User: The target is a DUF1652 domain-containing protein from Pseudomonas arsenicoxydans: MFLSALELRNIVESSFLPRRCQCTLSPDLSMTVKVYADGATDHLDLVVSGINAKQLNGCREINDLIAGLRFDLEHRSAIQTLHPDRKAL

The starting design is a 90-residue minibinder: NSRLKRKRRYLILFAKRAIEFVKELSSKNTKAKYMIRFTILELLRKQAADDEEREFIDKAYNDLKKSKDKSAKAFIKALKSILKFLEERQ

Predicted structure:
Amino acid sequence: MFLSALELRNIVESSFLPRRCQCTLSPDLSMTVKVYADGATDHLDLVVSGINAKQLNGCREINDLIAGLRFDLEHRSAIQTLHPDRKAL
Amino acid sequence: NSRLKRKRRYLILFAKRAIEFVKELSSKNTKAKYMIRFTILELLRKQAADDEEREFIDKAYNDLKKSKDKSAKAFIKALKSILKFLEERQ
């Protein structure tokens, strides 16, 4: 793996600052990203699970993931309807 | 104007949270450090309220690149200089 699990999580979490972001990685390299609402709140704006971290082998793949997550966050109400494993709250 | 003041206040919050985020990092991977540094500074730059803020952030990033100092301390120092600049403009 190009990066450790901790380093990958830190890169993903930094990409959503100042929003709080929780990125968790299971032993089978399945990743879940939770992006919270702006401000001092525990409201989730986006949850994406089932991300295959095995394919995150370099900067390009990580940047593509982050761009996709940012797109999902921006269009979160539409995603709730079309992708049941992705939740916008 | 109130929009500029709100954007500046948001950017101050962002810089503060970025400093705390970087303080909690323990990575030894040089490539990961550079990716996080670039990501945070690019996000700050995109949120700048005017050209003066944007130019200050660009200068801080360029100064970091010239120094070739990869340490978290150098990055935190840069973020603190950005924060001080923003707070002095309130």
């Amino acid at each position: 793996m190009f990066l450790s699990a901790l380093e990958l999580r830190n890169i993903v979490e930094s990409s959503f600052l100042p929003r709080r972001c929780q990125c968790t990685l299971s032993p089978d390299l399945s990743m879940t990203v939770k992006v919270y609402a702006d401000g001092a709140t525990d409201h989730l704006d986006l949850v994406v699970s089932g991300i295959n971290a095995k394919q995150l082998n370099g900067c390009r793949e990580i940047n593509d993931l982050i761009a996709g997550l940012r797109f999902d966050l921006e269009h979160r109400s539409a995603i709730q309807t079309l992708h049941p494993d992705r939740k916008a709250l | 104007n109130s929009r500029l003041k709100r954007k500046r206040r948001y950017l101050i919050l962002f810089a503060k949270r970025a400093i705390e985020f970087v303080k909690e990092l323990s990575s030894k991977n040089t490539k990961a450090k550079y990716m996080i540094r670039f990501t945070i500074l690019e996000l700050l730059r995109k949120q700048a309220a005017d050209d003066e803020e944007r130019e200050f952030i660009d200068k801080a990033y360029n100064d970091l690149k010239k120094s070739k100092d990869k340490s978290a301390k150098a990055f935190i120092k840069a973020l603190k200089s950005i924060l001080k600049f923003l707070e002095e403009r309130q």

Where do they meet?

Advisor: Every structure and binding outcome here comes from computation, not experiment. The site centres on the target's helical stretch from E7 to S15 and the loop residues L17 and P18. The binder covers it with helix 1, helix 2 and the loop between them, and helix 2 also reaches target F2, C59 and I62.

User: The first candidate is L25F, in the binder's loop, where leucine rests against target N10. What happens?

Advisor: The swap is predicted to weaken binding, so the start remains the running best. The candidate has no reliable placement on the target; the ring may be too bulky beside N10.

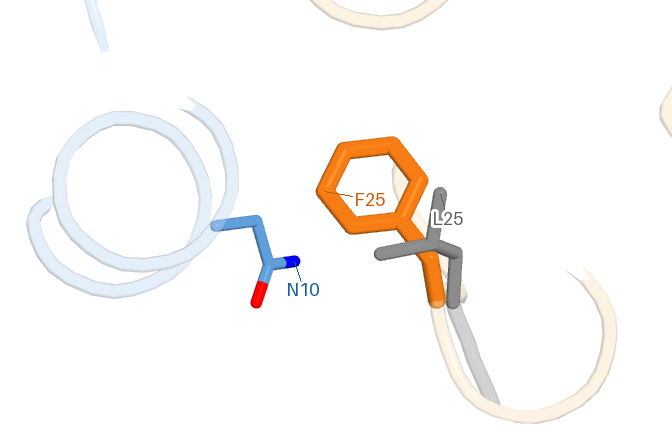
L25F is overlaid on the earlier pose near target N10, with the old side chain gray, the new one orange and target residues blue. Here and below, any dashes link polar atoms that lie close in one sampled model; the text follows the consensus of the predictions, so the two can differ.

User: Binder Y10, on helix 1, lies against target P18. What about Y10F?

Advisor: The modelled interaction gets much weaker, and the binding geometry becomes uncertain. Only a hydroxyl is removed, which suggests it matters, though the packing contact with P18 doesn't explain why.

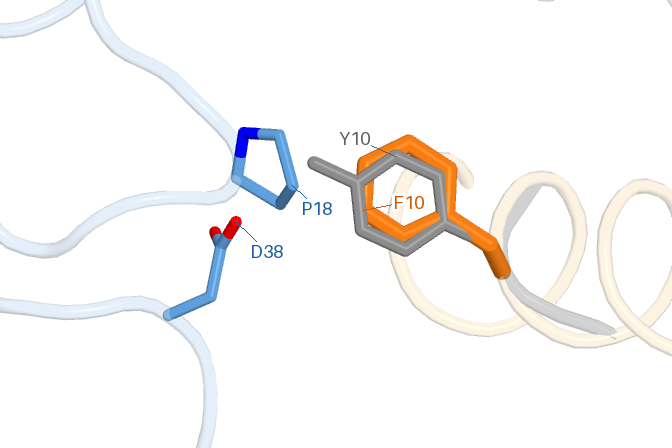
Y10F is overlaid on the earlier pose beside target P18 and D38.

User: How do Y10W, F14I, N29R and K31M fare together? Binder Y10 and F14 touch target P18, F14 also meets target L17, N29 hydrogen-bonds to target E7, and K31 touches target F2.

Advisor: The predicted effect is strongly negative, with no dependable pose. Reshaping the aromatic cover over P18 or disturbing the bonds to E7 could be responsible, but no swap can be singled out.

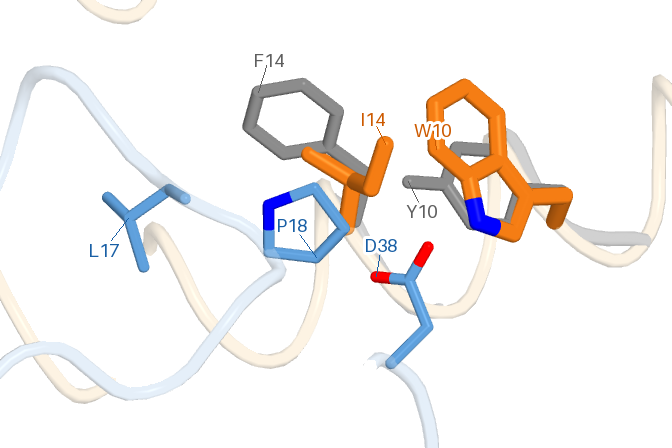
Y10W and F14I are overlaid on the earlier pose with target L17, P18 and D38.

User: And Q47E, on helix 2, where the glutamine makes no lasting contact with the target?

Advisor: It is predicted to strengthen binding, and E47 enters the running best. The glutamate makes no lasting contact either, so contacts don't explain the gain. An added negative charge might help stabilise this lysine- and arginine-rich binder.

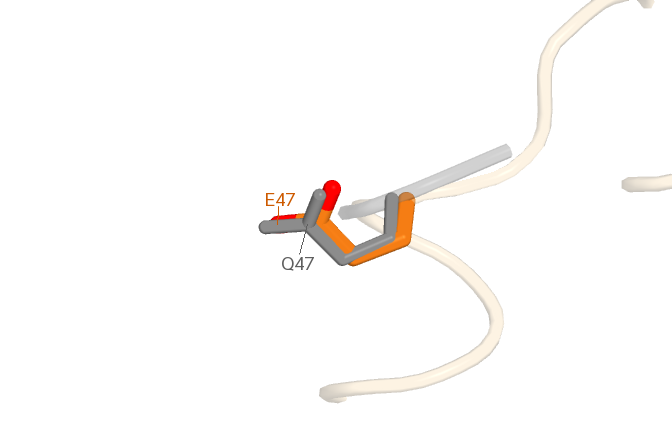
Q47E is shown with no target residue close enough to draw.

User: Take N29R, K31I, I36W and I40S. Binder N29 bonds to target E7 and K31 touches target F2, while I36 sits on target N10 and I11, and I40 on target S14 and L17.

Advisor: This set is predicted to weaken binding greatly, and no clear arrangement emerges. Enlarging one central isoleucine while shrinking the other plausibly spoils the fit of helix 2, although the other swaps may contribute.

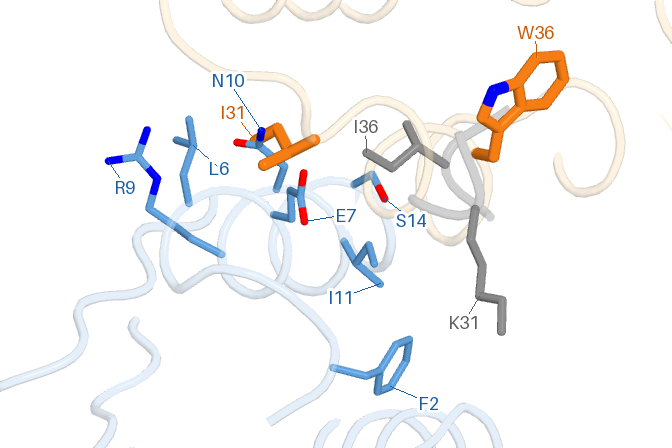
I36W and K31I are overlaid on the earlier pose near target residues including F2, E7, N10 and I11.

User: Binder F21, on helix 1, spans target N10, E13, S14 and L17. What does F21L do?

Advisor: The modelled interaction becomes far weaker, and the candidate cannot be placed with confidence. Leucine is still hydrophobic, but probably lacks the broad face needed to bridge neighbouring turns of the target helix.

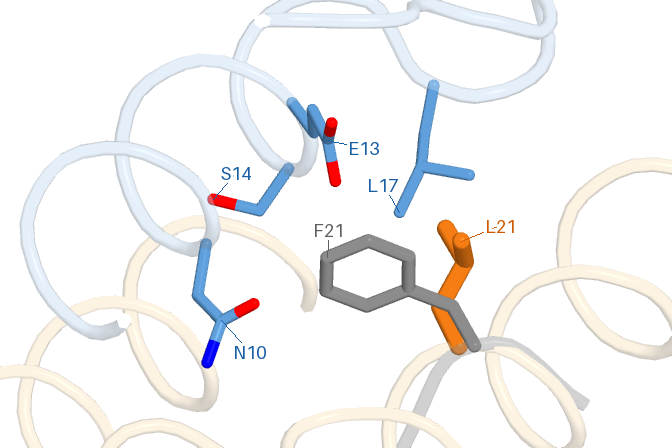
F21L is overlaid on the earlier pose against target N10, E13, S14 and L17.

User: What about A32P, early in helix 2, where alanine sits against target E7?

Advisor: Its predicted effect is sharply negative, leaving the pose unresolved. Proline has no backbone NH, and its ring could distort the helix or crowd E7.

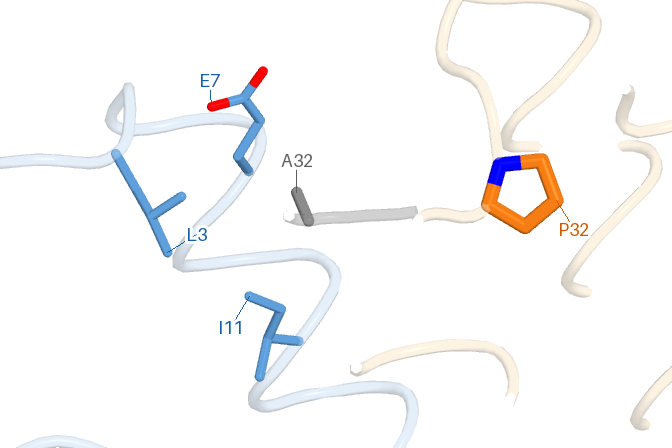
A32P is overlaid on the earlier pose near target L3, E7 and I11.

User: Y10H puts a different ring in place of the tyrosine on target P18. How does it compare?

Advisor: Histidine is predicted to weaken binding severely, and no trustworthy pose results. A smaller polar ring apparently cannot stand in for tyrosine's phenol.

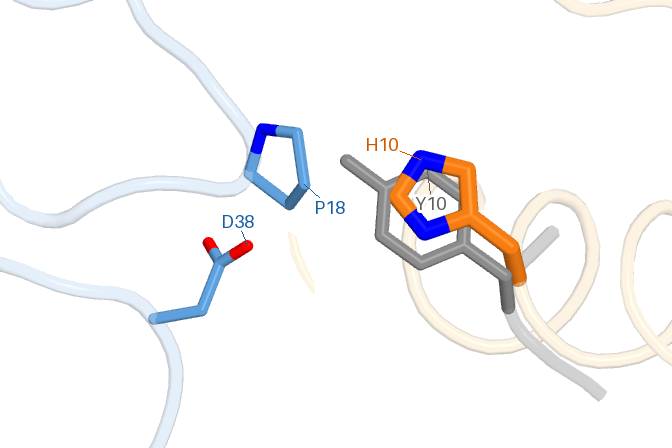
Y10H is shown with target P18 and D38.

User: What about I40S alone, replacing the isoleucine that contacts target S14 and L17?

Advisor: The modelled interaction gets much weaker, with no settled placement. Serine likely leaves L17 without enough nonpolar cover. This swap alone could account for the earlier loss in combination, though that doesn't clear its companions.

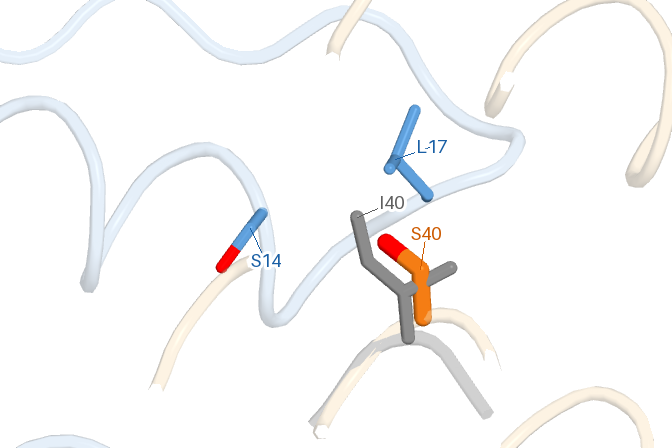
I40S is overlaid on the earlier pose beside target S14 and L17.

User: Consider K31F with A72I. Binder K31, on helix 2, touches target F2, and binder A72, on helix 4, has no regular target partner.

Advisor: The predicted effect is positive, and both join E47 in the running best. F31 keeps target F2 and adds target L3 and C59, while binder M35 shifts from target C59 to I62. I72 makes no stable contact. The ring probably suits this hydrophobic patch better than charged lysine, but neither swap is tested alone.

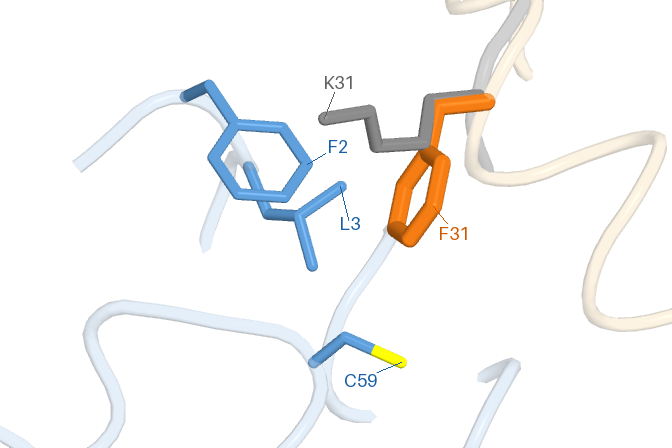
K31F is shown with target F2, L3 and C59.

User: How about Y10F with L43M? The tyrosine meets target P18, and the leucine, on helix 2, meets target S15.

Advisor: Together they are predicted to weaken binding, so neither is kept. F10 still touches P18 and M43 still touches S15, so the contacts offer no explanation. The earlier Y10F result makes the missing hydroxyl a suspect.

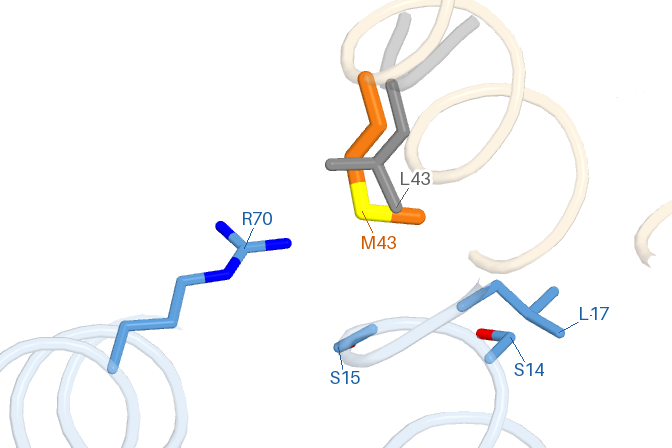
L43M is shown with target S14, S15, L17 and R70.

User: Binder T39, on helix 2, also leans on target S15. What does T39N give?

Advisor: Predicted binding is essentially unchanged, and the running best keeps T39. Asparagine hydrogen-bonds to target S14 and S15, but those bonds may only repay the lost packing and the cost of shedding water.

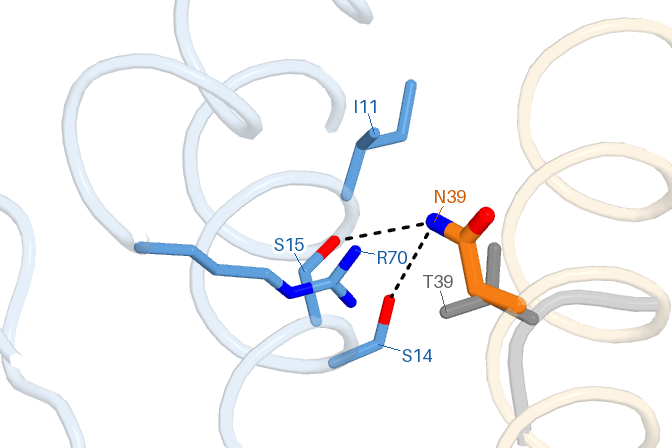
T39N is shown with target I11, S14, S15 and R70.

User: And F21M with F31S? The first ring covers target N10, E13, S14 and L17, the second target F2, L3 and C59.

Advisor: The predicted effect is heavily negative, with no convincing pose. Removing both rings probably strips packing from two parts of the site. That agrees with F21L, though the share of each swap is unknown.

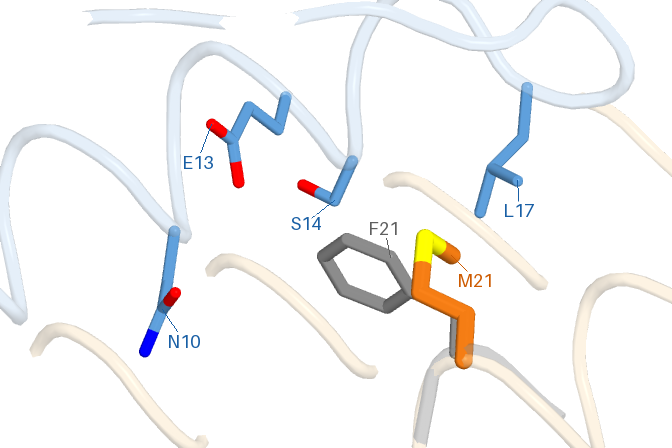
F21M is overlaid on the earlier pose against target N10, E13, S14 and L17.

User: What of S27T, Y34E, L43N and D58S? Binder S27, in the loop, hydrogen-bonds to target E7, and L43 touches target S15. Binder Y34 on helix 2 and D58 on helix 3 lack consistent target contacts.

Advisor: The modelled interaction gets stronger, and all four pass into the running best. T27 retains the bond and packing with E7, N43 hydrogen-bonds to the backbone of S15, and E34 and S58 have no steady partners. An amide may suit this polar spot better than leucine, but the gain belongs to the group.

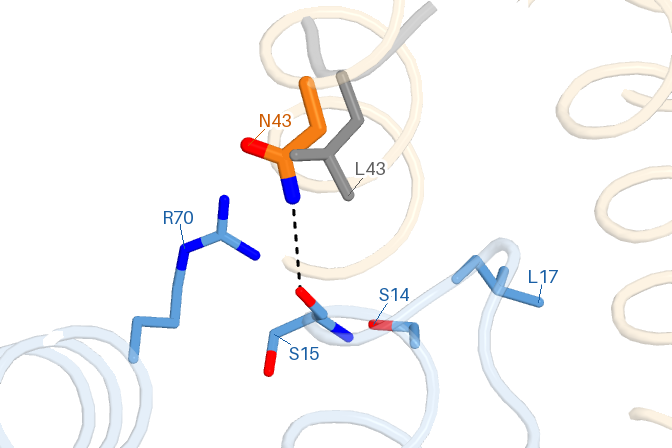
L43N is shown with target S14, S15, L17 and R70.

User: L25V shortens the loop leucine that rests on target N10. What follows?

Advisor: The predicted effect is about neutral, so L25 stays. Valine only grazes N10, while binder N29 regains a hydrogen bond to target E7, perhaps compensating. This position seems to accept a smaller side chain more readily than a ring.

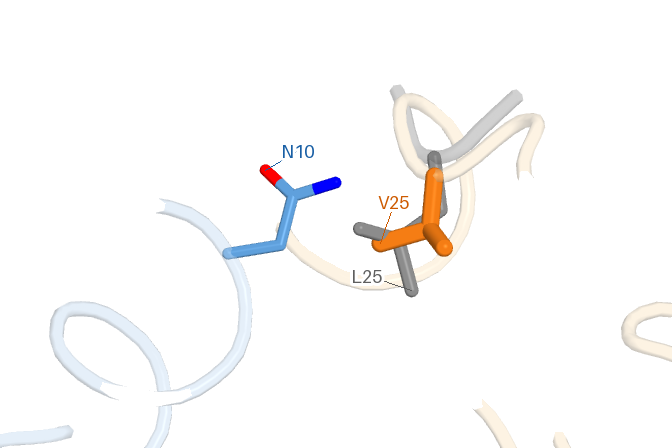
L25V is shown beside target N10.

User: How do Y10F, S26A, F31P and I36Y fare? In the running best, Y10 touches target P18, S26 brushes target L6, F31 meets target M1, L3 and C59, and I36 meets target N10, I11 and S14.

Advisor: They are predicted to weaken binding drastically and are dropped. With no credible pose the cause is uncertain: proline removes a ring and may disturb helix 2, Y36 may crowd the target helix, and Y10F is already unfavourable alone.

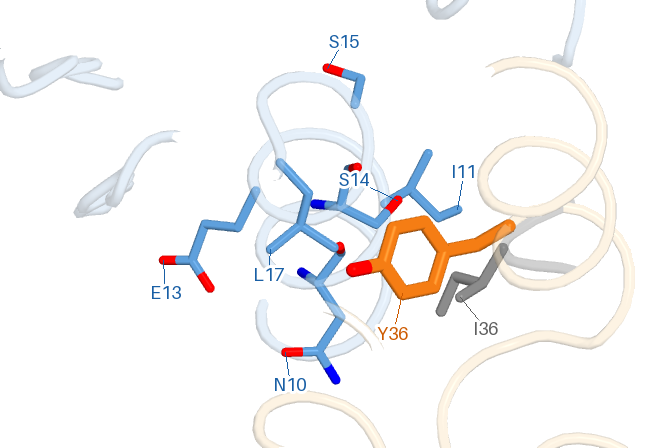
I36Y is overlaid on the earlier pose near target N10, I11, E13, S14, S15 and L17.

User: Which design is best overall?

Advisor: It carries S27T, K31F, Y34E, L43N, Q47E, D58S and A72I: NSRLKRKRRYLILFAKRAIEFVKELSTKNTFAKEMIRFTILENLRKEAADDEEREFISKAYNDLKKSKDKSIKAFIKALKSILKFLEERQ

Its modelled interaction is far stronger than that of the start, and its interface is predicted with confidence.

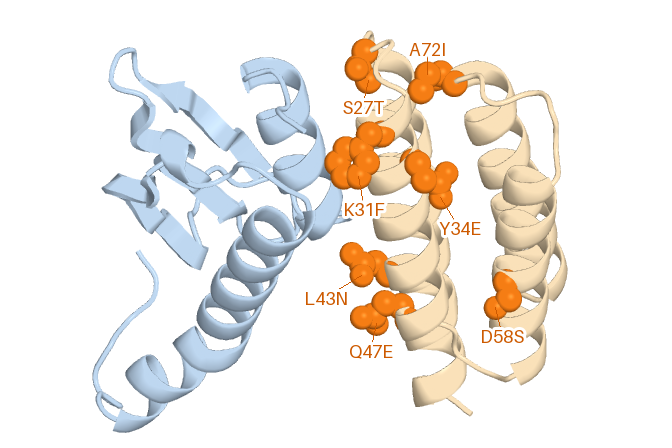
The final complex shows the target in pale blue and the binder in pale orange, with side chains that differ from the start as orange spheres.

User: What does this target want from a binder?

Advisor: The predictions favor an aromatic face on helix 1: tyrosine at 10 and phenylalanine at 14 over target P18, and phenylalanine at 21 across the target helix. Binder R17, never varied, adds a hydrogen bond to the backbone of target P18 and a salt bridge to target D38.

On helix 2, they favor hydrophobic packing, with F31 on target M1, L3 and C59, M35 on target I11 and C59, and isoleucines at 36 and 40 along the target's N10 to L17 stretch. Small polar side chains fit at the edges, T27 at target E7 and N43 at target S15, although these and F31 are supported only in combinations.

They disfavor replacing binder Y10, shrinking F21, and putting serine at 40, proline at 32 or phenylalanine at 25. Extra hydrogen bonds, as at binder position 39, need not improve predicted binding.